Q: How can an antibody hold a surface where acidic side chains lie beside exposed hydrophobic ones?

A: It needs polar partners for the charges and close-fitting nonpolar groups for the rest. That is the problem posed by this DUF3887 domain-containing protein from an unclassified Colwellia. All structures and binding effects here are computed, not measured.

Q: The target sequence is: MNWLQLSNDEILEIVNPIMDNLMDASTQIDHEKHVRDFSDNMKSIVTKDELEKQCKAYQETLGFFTKRELVGVIRKKSDVRVFWKQWYSKSDDEFLAFVHIVQRNGTLEVVNASVS

The starting antibody Fv, numbered sequentially along each chain, is: VH: QVQLVQSGAEVKKPGASVKVSCKASGYSIVVHPTSWVRQAPGQGIEWMGWILLVLETANYAQKVQGRVTMTTDRSTSTAYMDLRSLRSDDTAVYYCARDRILFTKSLIISHGSDVWGQGTTVTVSS VL: DVVMTQSPLSLPVTLGQPASISCRSSQSIPESDGFTNFNWFQQRPGQSPRRLIYKASNRDSGVPDRFSGSGSGTDFTLKISRVEAEDVGFYYCMQFSQTTTTFGGGTKVEIK

Predicted structure:
């Protein structure tokens, strides 16, 4: 597929289910679910122990993910980066969330993701 | 509102072709598969195939492979099913439906049709 | 080729009583990503089909809670806890893979 030919809404229809799964798995601290859509390289970097450590730490101070709001979409022919504002239950602070998705051999892979 | 609206009933002779249209509103036909099924009089539902424009991919049921072409027109938000070399046993109500794809690493296509068109009766008789 | 066999083919029920429809596949229906690729559809007289249950057990939006789905592997069941007049019609099970879809032969539900 060519991401340059898709609207923001069409890209969100593709990407939102992936991001919803990522955030639900982060809330539940469910490693297997969290890495479901990751590339093999990302799976090797995001270990079960590291995910648990990071999720427990942020949940103590920020609580749980509540919502996100689209900031923007950076398109290339073969990949897409999507950026949101993201909120948590114990904080009024806005956080930047993003996901970087590529298509390989008819599959979609998350090759980078973060919240800061 | 999400809806699918199909073209009107058709009467055809054996050997002819039929092209049924399916106009989608309330969603993007580019990123959702469109499935086609048919139901012969007094019979159950038979799957014919699906098309997904964003991946430029279509899959057809073996029974109709070689006689069917499914296309999508993004500019009119309309899917088409063209069935050729009609036979009397092609007499049926033809439905389009919106399938869902789970955009995961596996790209699971066709999660079962959640929105259906009203149906198009095609009668093939001598 | 996966064959989906429904039983019964005809199910006359009394209003307010429960109904149960079985669907058996010739091959085990795999679970992918924690989901079973199996749905139930309702077709009321003169209408197009409507999805009732997806992923074997999840009710679709707007489907009354009197409908429930269960099962895994080769055996699946649709239950109606209290049949209402609007439940008359045909019910179809469906399985799907990446490339193909197969429907069951249907079960006619009618009020006796």
């Amino acid at each position: 597929m060519n991401w340059l030919q898709l609207s923001n809404d069409e890209i969100l229809e593709i990407v939102n289910p992936i991001m919803d799964n990522l955030m639900d798995a982060s809330t539940q601290i469910d490693h297997e679910k969290h890495v479901r859509d990751f590339s093999d390289n990302m799976k090797s970097i995001v270990t079960k122990d590291e995910l648990e450590k990071q999720c427990k730490a942020y949940q103590e101070t920020l609580g749980f993910f509540t919502k996100r709001e689209l900031v923007g979409v950076i398109r290339k022919k073969s990949d897409v980066r999507v950026f949101w504002k993201q909120w948590y239950s114990k904080s009024d602070d806005e956080f930047l969330a993003f996901v970087h998705i590529v298509q390989r051999n008819g599959t979609l892979e998350v090759v980078n993701a973060s919240v800061s | 509102q999400v809806q699918l609206v199909q073209s009107g009933a058709e009467v055809k002779k054996p050997g002819a072709s039929v092209k049924v249209s399916c106009k989608a509103s309330g969603y993007s036909i580019v990123v959702h598969p469109t499935s086609w099924v048919r139901q012969a009089p007094g019979q159950g539902i038979e799957w014919m195939g699906w098309i997904l424009l964003v991946l430029e991919t279509a899959n057809y049921a073996q029974k109709v492979q070689g006689r069917v072409t499914m296309t999508t027109d993004r500019s009119t938000s309309t899917a088409y099913m063209d069935l050729r070399s009609l036979r009397s046993d092609d007499t049926a109500v033809y439905y389009c439906a919106r399938d869902r794809i789970l955009f995961t690493k596996s790209l699971i296509i066709s999660h079962g049709s959640d929105v259906w068109g009203q149906g198009t009766t095609v009668t093939v008789s001598s | 080729d996966v064959v989906m066999t429904q039983s019964p083919l005809s199910l006359p029920v009394t209003l307010g009583q429960p109904a149960s429809i079985s669907c058996r596949s010739s091959q085990s229906i795999p679970e992918s990503d924690g989901f079973t690729n199996f749905n139930w559809f309702q077709q009321r007289p003169g209408q197009s089909p409507r999805r009732l249950i997806y992923k074997a057990s999840n009710r679709d939006s707007g489907v009354p809670d009197r409908f429930s789905g269960s099962g895994s592997g080769t055996d699946f069941t649709l239950k109606i806890s209290r049949v209402e007049a609007e439940d008359v019609g045909f019910y179809y099970c469906m399985q799907f893979s990446q490339t193909t879809t197969t429907f069951g032969g249907g079960t006619k539900v009618e009020i006796k």

How do they meet?

A: In CDR-H1, VH Ser28 and His32 hydrogen-bond to target Glu10 and Glu13. CDR-H2 covers the target's N-terminus, while CDR-H3 reaches target Ile14, Leu108 and the loop around Arg36.

Q: Would VL Thr100Pro hurt the predicted grip?

A: No, binding should hold steady. Neither residue at this CDR-L3 position engages the target. Some CDR-H3 contacts rearrange without net benefit, so the starting design stays.

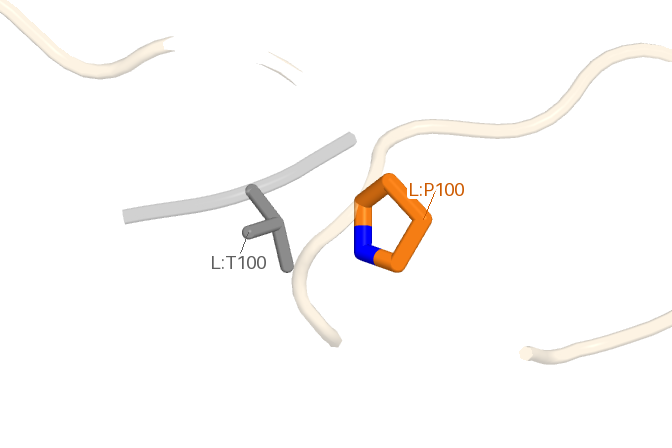
VL Thr100Pro has no target residue near enough to draw; close-ups show old side chains in gray, new ones in orange and target residues in blue. Each close-up shows one of several predicted models, with close polar atoms joined by dashes; some don't hold up in repeat predictions, and the text doesn't count them.

Q: Is VH Ser28Asn + Thr104Val + Leu107Tyr an upgrade?

A: No, it is a large predicted downgrade. VH Ser28 bonds to target Glu10, while VH Thr104 and Leu107 rest against target Arg36 and Leu108. The variant has no reliable placement, so its contacts cannot identify a culprit.

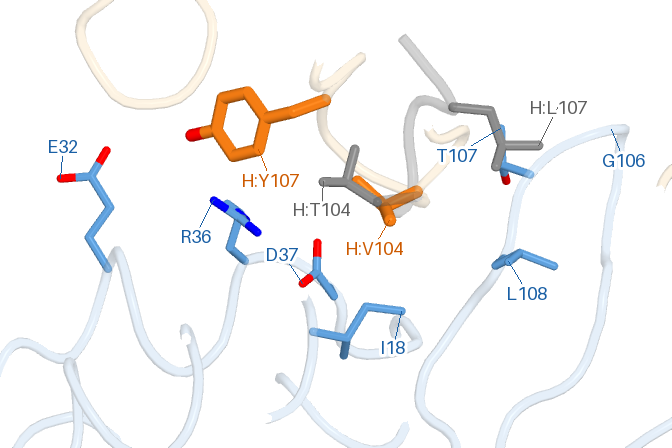
VH Thr104Val and Leu107Tyr are shown with target residues including Arg36 and Leu108.

Q: Is VH Ser28Thr + Val30Ala + Phe103Leu likely to be harmful?

A: Yes, the predicted harm is severe, and the binding mode becomes uncertain. VH Val30 only grazes the target, but VH Phe103 covers target Ile14 and Leu108. Losing that ring may matter, as may adding a methyl beside target Glu10.

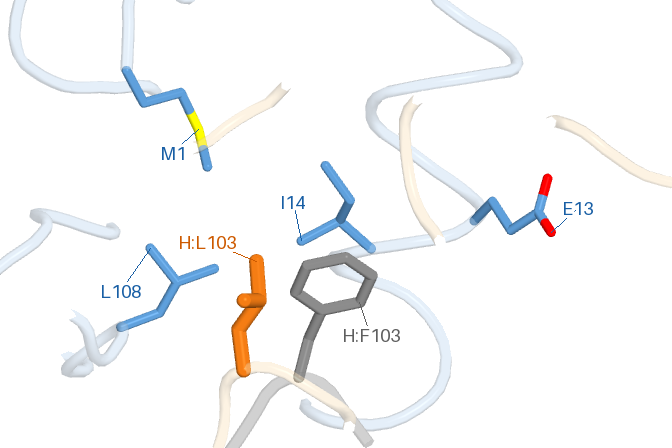
VH Phe103Leu is shown with target Met1, Glu13, Ile14 and Leu108.

Q: What happens to predicted affinity with VH Leu102Ile?

A: It rises, making this the best design so far. Neither isomer holds a steady target contact, although VH Lys105 now also packs against target Asp37. Branching nearer the backbone may adjust CDR-H3's shape, but that is an inference.

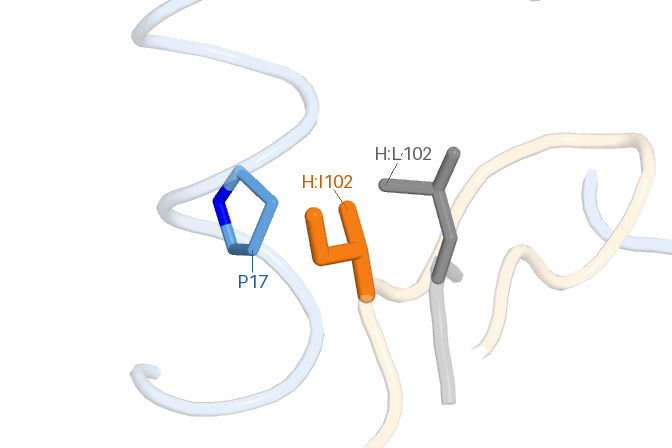
VH Leu102Ile is shown with target Pro17.

Q: Does VH Ser28Arg + Phe103Met + Thr104His make the association less stable?

A: Yes, much less stable in the prediction. The original residues meet target Glu10, Glu13, Ile14 and Arg36, whereas the variant cannot be placed with confidence. Arginine might seem suited to an acidic helix, but this combination gives the idea no support.

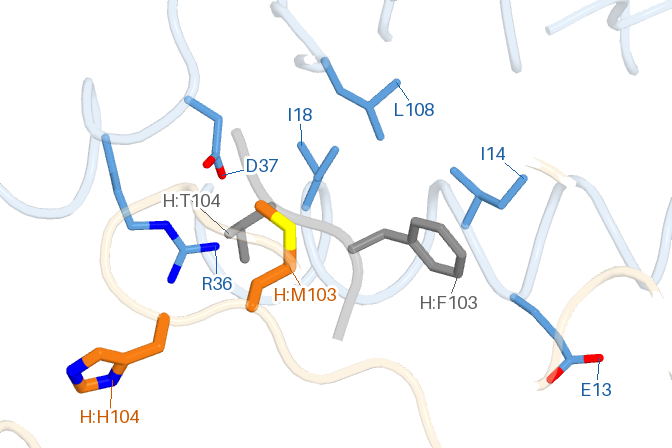
VH Phe103Met and Thr104His are overlaid on the earlier pose near target Glu13, Ile14 and Arg36.

Q: Would VH Val54Thr + Leu55Ile + Lys105Arg + VL Asp33Lys hurt the grip?

A: Yes, predicted binding weakens greatly, leaving no dependable pose. Threonine puts a hydroxyl where VH Val54 meets nonpolar target Met1 and Leu6. Arginine keeps the charge of VH Lys105, but perhaps not the geometry of its bonds to target Asp37, Phe38 and Glu109. The other two positions have little or no contact beforehand.

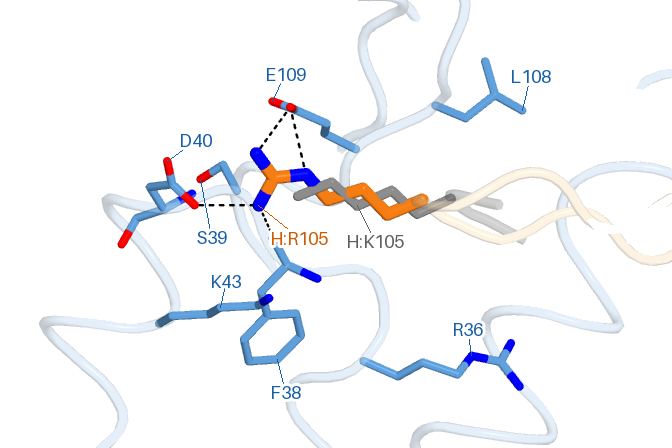
VH Lys105Arg is shown with target residues including Phe38, Asp40, Lys43 and Glu109.

Q: Is VH Val54Phe + Phe103Tyr + Ser110Pro an upgrade over the best design so far?

A: Yes, it is a predicted upgrade, and all three changes carry forward. VH Phe54 reaches target Trp3, Leu6 and Ile14, plausibly filling a hydrophobic patch better than valine. VH Tyr103 keeps target Ile14 and trades Glu13 for Leu108, while VH Pro110 makes no steady contact. VH Val30, Leu53 and Glu56 also engage target Met1. No single change can claim the gain.

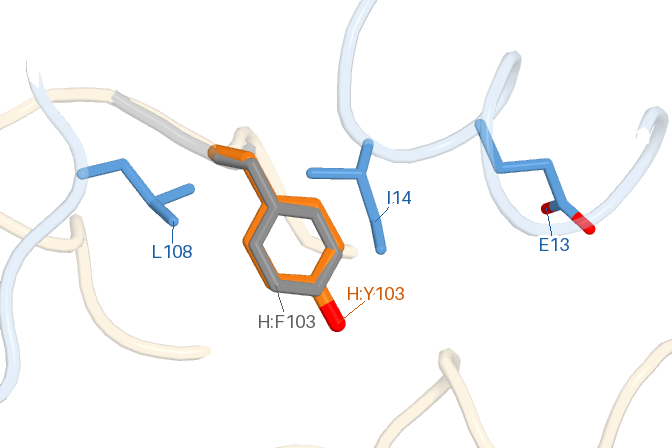
VH Phe103Tyr is shown with target Glu13, Ile14 and Leu108.

Q: Is VH Leu53Phe + Leu55Val + Thr104Ala + Lys105Asn likely to be harmful?

A: Yes, it is predicted to bind less well. Neutral VH Asn105 loses lysine's salt bridges to target Asp40 and Glu109, and VH Ala104 only brushes target Arg36 and Asp37. VH Phe53 leaves target Met1, and VH Phe54 slips off target Trp3 and Leu6. New contacts, including those of VH Tyr103, apparently fail to compensate.

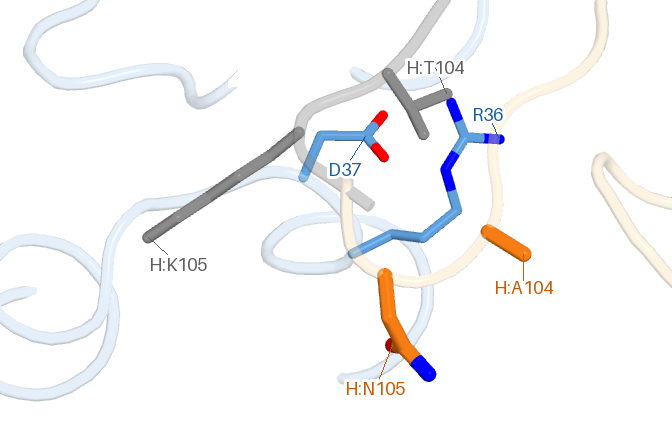
VH Lys105Asn and Thr104Ala are shown with target Arg36 and Asp37, the old binder overlaid on the new pose.

Q: How does predicted affinity respond to VH Asp99Glu + Thr104Ile + Leu107Gly + VL Phe35Asn?

A: It rises, and this becomes the best design so far. VH Thr104 lay against target Arg36, and VH Leu107 had lost steady contact. Now VH Ile104 and Gly107 both hydrogen-bond through their backbones to target Thr107, perhaps because glycine lets the loop approach. VH Lys105 gives up its bond to target Phe38 but escapes the like charge of target Lys43. VH Glu99 and VL Asn35 make no steady contact, though either could contribute indirectly.

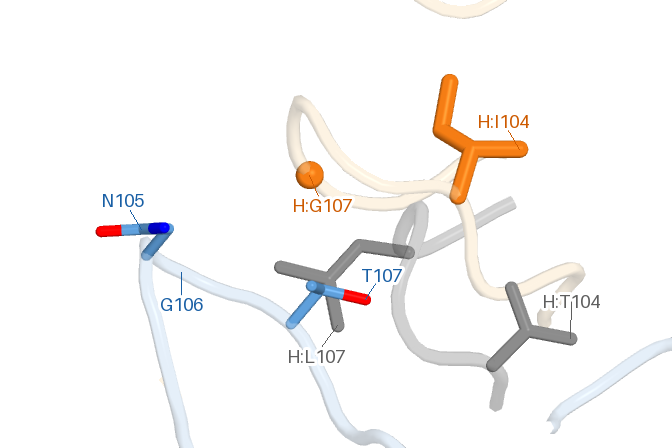
VH Thr104Ile and Leu107Gly are shown with target Asn105, Gly106 and Thr107, the old binder overlaid on the new pose.

Q: Does VH Tyr27Ser + Ser28Lys + Val31Pro destabilize the association?

A: Yes, predicted stability drops sharply, and no convincing pose emerges. VH Ser28 had bonded to target Glu10 and Glu13, and VH Val31 had covered target Leu6, Glu13 and Ile14. Replacing both, along with the ring of VH Tyr27, may distort CDR-H1.

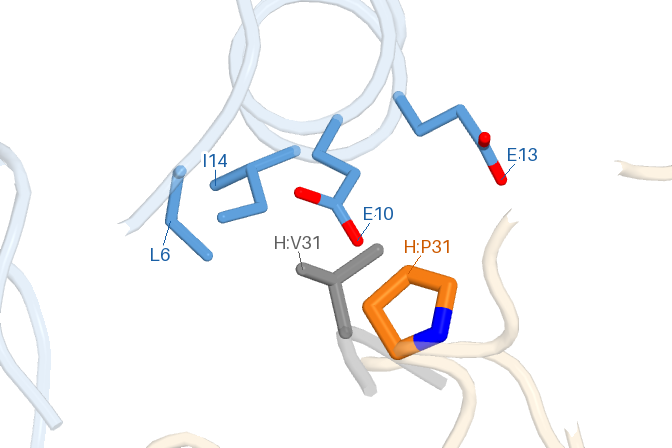
VH Val31Pro is overlaid on the earlier pose near target Leu6, Glu10, Glu13 and Ile14.

Q: Would VH Ser28Thr + Phe54Trp + Tyr103Trp + VL Asp33Glu hurt the grip?

A: Yes, predicted binding is far weaker. The antibody shifts, perhaps to accommodate the larger rings. VH Trp54 keeps most of the hydrophobic patch, but VH Trp103 leaves target Ile18 for Gly106 and Thr107. VH Thr28 loses the hydrogen bond to target Glu10, VH Val31 loses target Leu6 and Glu13, and VL Glu33 scarcely reaches target Arg36, which aspartate lay against.

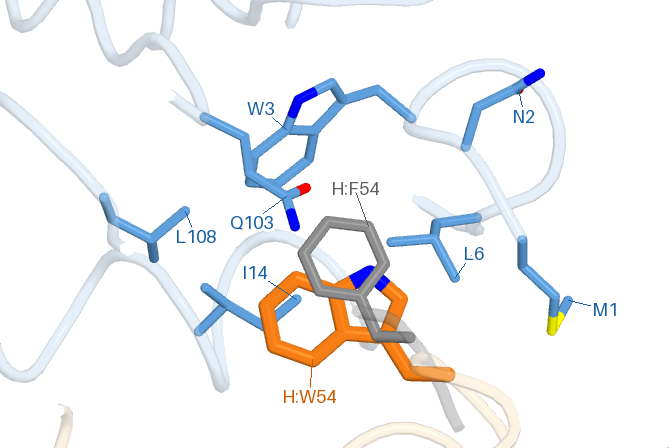
VH Phe54Trp is shown with target residues including Met1, Trp3, Leu6 and Ile14.

Q: Is VH Phe54Leu + Tyr103Leu + Ser106Met + Gly107Asn an upgrade?

A: No, it is a steep predicted downgrade with no trustworthy pose. Leucines may underfill the surfaces covered by both rings, which include target Leu108. Asparagine may also disturb the backbone bond from VH Gly107 to target Thr107. VH Ser106 had only skimmed target Asn105.

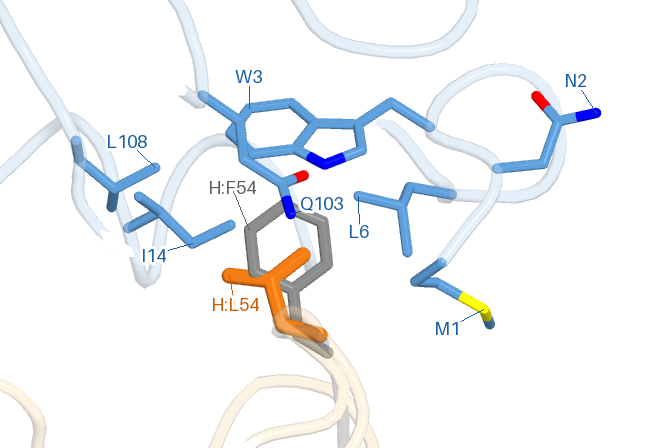
VH Phe54Leu is shown with target residues including Trp3, Leu6, Ile14 and Leu108.

Q: Is VL Pro30Leu likely to be harmful?

A: No, it is likely neutral. Neither residue at this CDR-L1 position engages the target, and the change is not kept.

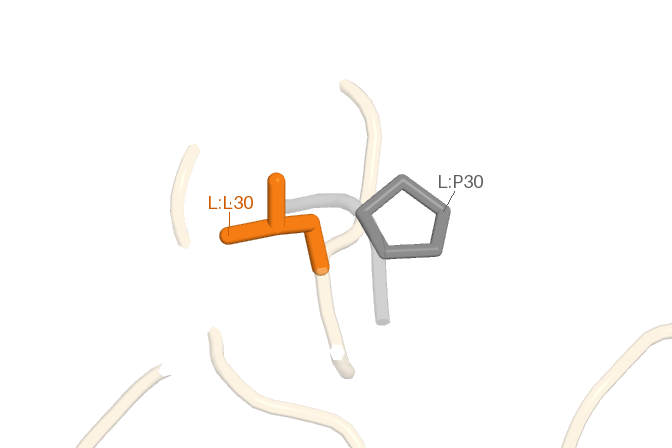
VL Pro30Leu is shown with no target residue near enough to draw.

Q: What does VH Ser113Met + VL Ser32Leu + VL Asp60Ser do to predicted affinity?

A: It holds steady, so the best design so far stands. None of these positions steadily touches the target before or after. Packing gained by CDR-H3 seems to balance packing lost by CDR-H1 and CDR-H2.

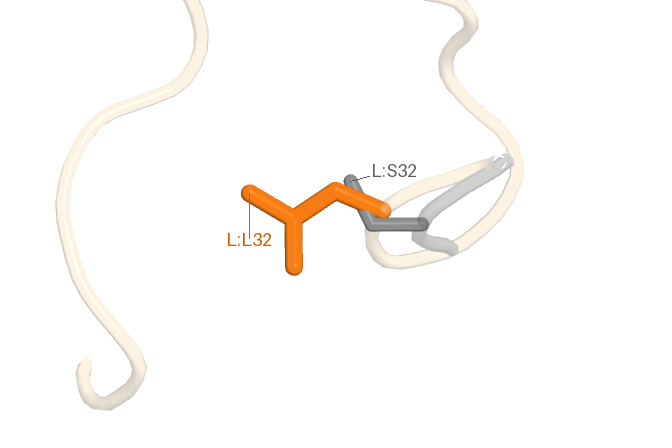
VL Ser32Leu is shown with the old binder overlaid on the new pose and no target residue near enough to draw.

Q: Does VH Tyr27Pro make the association less stable?

A: Yes, it is predicted to be far less stable. Tyrosine only grazes target Glu13, and proline only grazes target Glu10, so contacts do not explain the loss. Tyrosine may support CDR-H1's shape, which would also fit the poor result of the design containing VH Ser27.

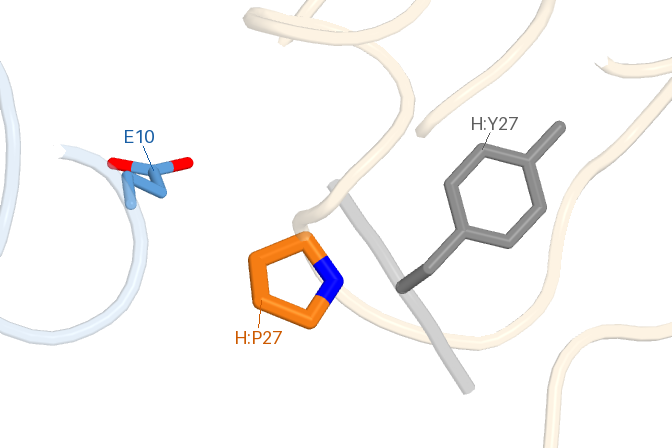
VH Tyr27Pro is shown with target Glu10, the old binder overlaid on the new pose.

Q: Which design is best overall?

A: The one carrying VH Val54Phe + Asp99Glu + Leu102Ile + Phe103Tyr + Thr104Ile + Leu107Gly + Ser110Pro + VL Phe35Asn. It has a confidently modelled interface and is predicted to bind far better than the start.

Its sequence is: VH: QVQLVQSGAEVKKPGASVKVSCKASGYSIVVHPTSWVRQAPGQGIEWMGWILLFLETANYAQKVQGRVTMTTDRSTSTAYMDLRSLRSDDTAVYYCARERIIYIKSGIIPHGSDVWGQGTTVTVSS VL: DVVMTQSPLSLPVTLGQPASISCRSSQSIPESDGNTNFNWFQQRPGQSPRRLIYKASNRDSGVPDRFSGSGSGTDFTLKISRVEAEDVGFYYCMQFSQTTTTFGGGTKVEIK

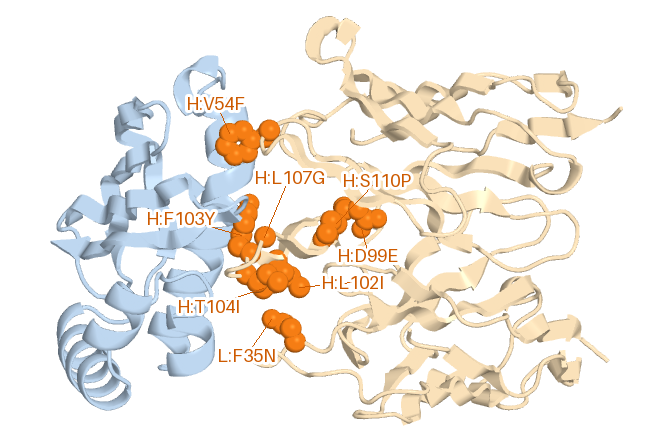
The final complex shows the target in pale blue, the binder in pale orange and side chains that differ from the start as orange spheres.

Q: What does this target want from a binder?

A: At the acidic helix, the predictions favor small VH Ser28 and framework VH Arg74 against target Glu10, with VH His32 bonding to target Glu13. For the hydrophobic surface, they favor VH Val31 and two single aromatic rings: VH Phe54 over target Met1, Trp3, Leu6 and Ile14, and VH Tyr103 over target Ile18 and Leu108. In CDR-H3, they favor VH Ile104 and Gly107, whose backbones bond to target Thr107, and positive VH Lys105 facing target Asp40.

They argue against proline at VH 27, despite that position's slight contact. Larger residues at VH 28, and leucine or tryptophan at VH 54 and 103, also appear only in much poorer designs, though always alongside other changes. The light chain contributes little direct contact beyond VL Asp33 against target Arg36.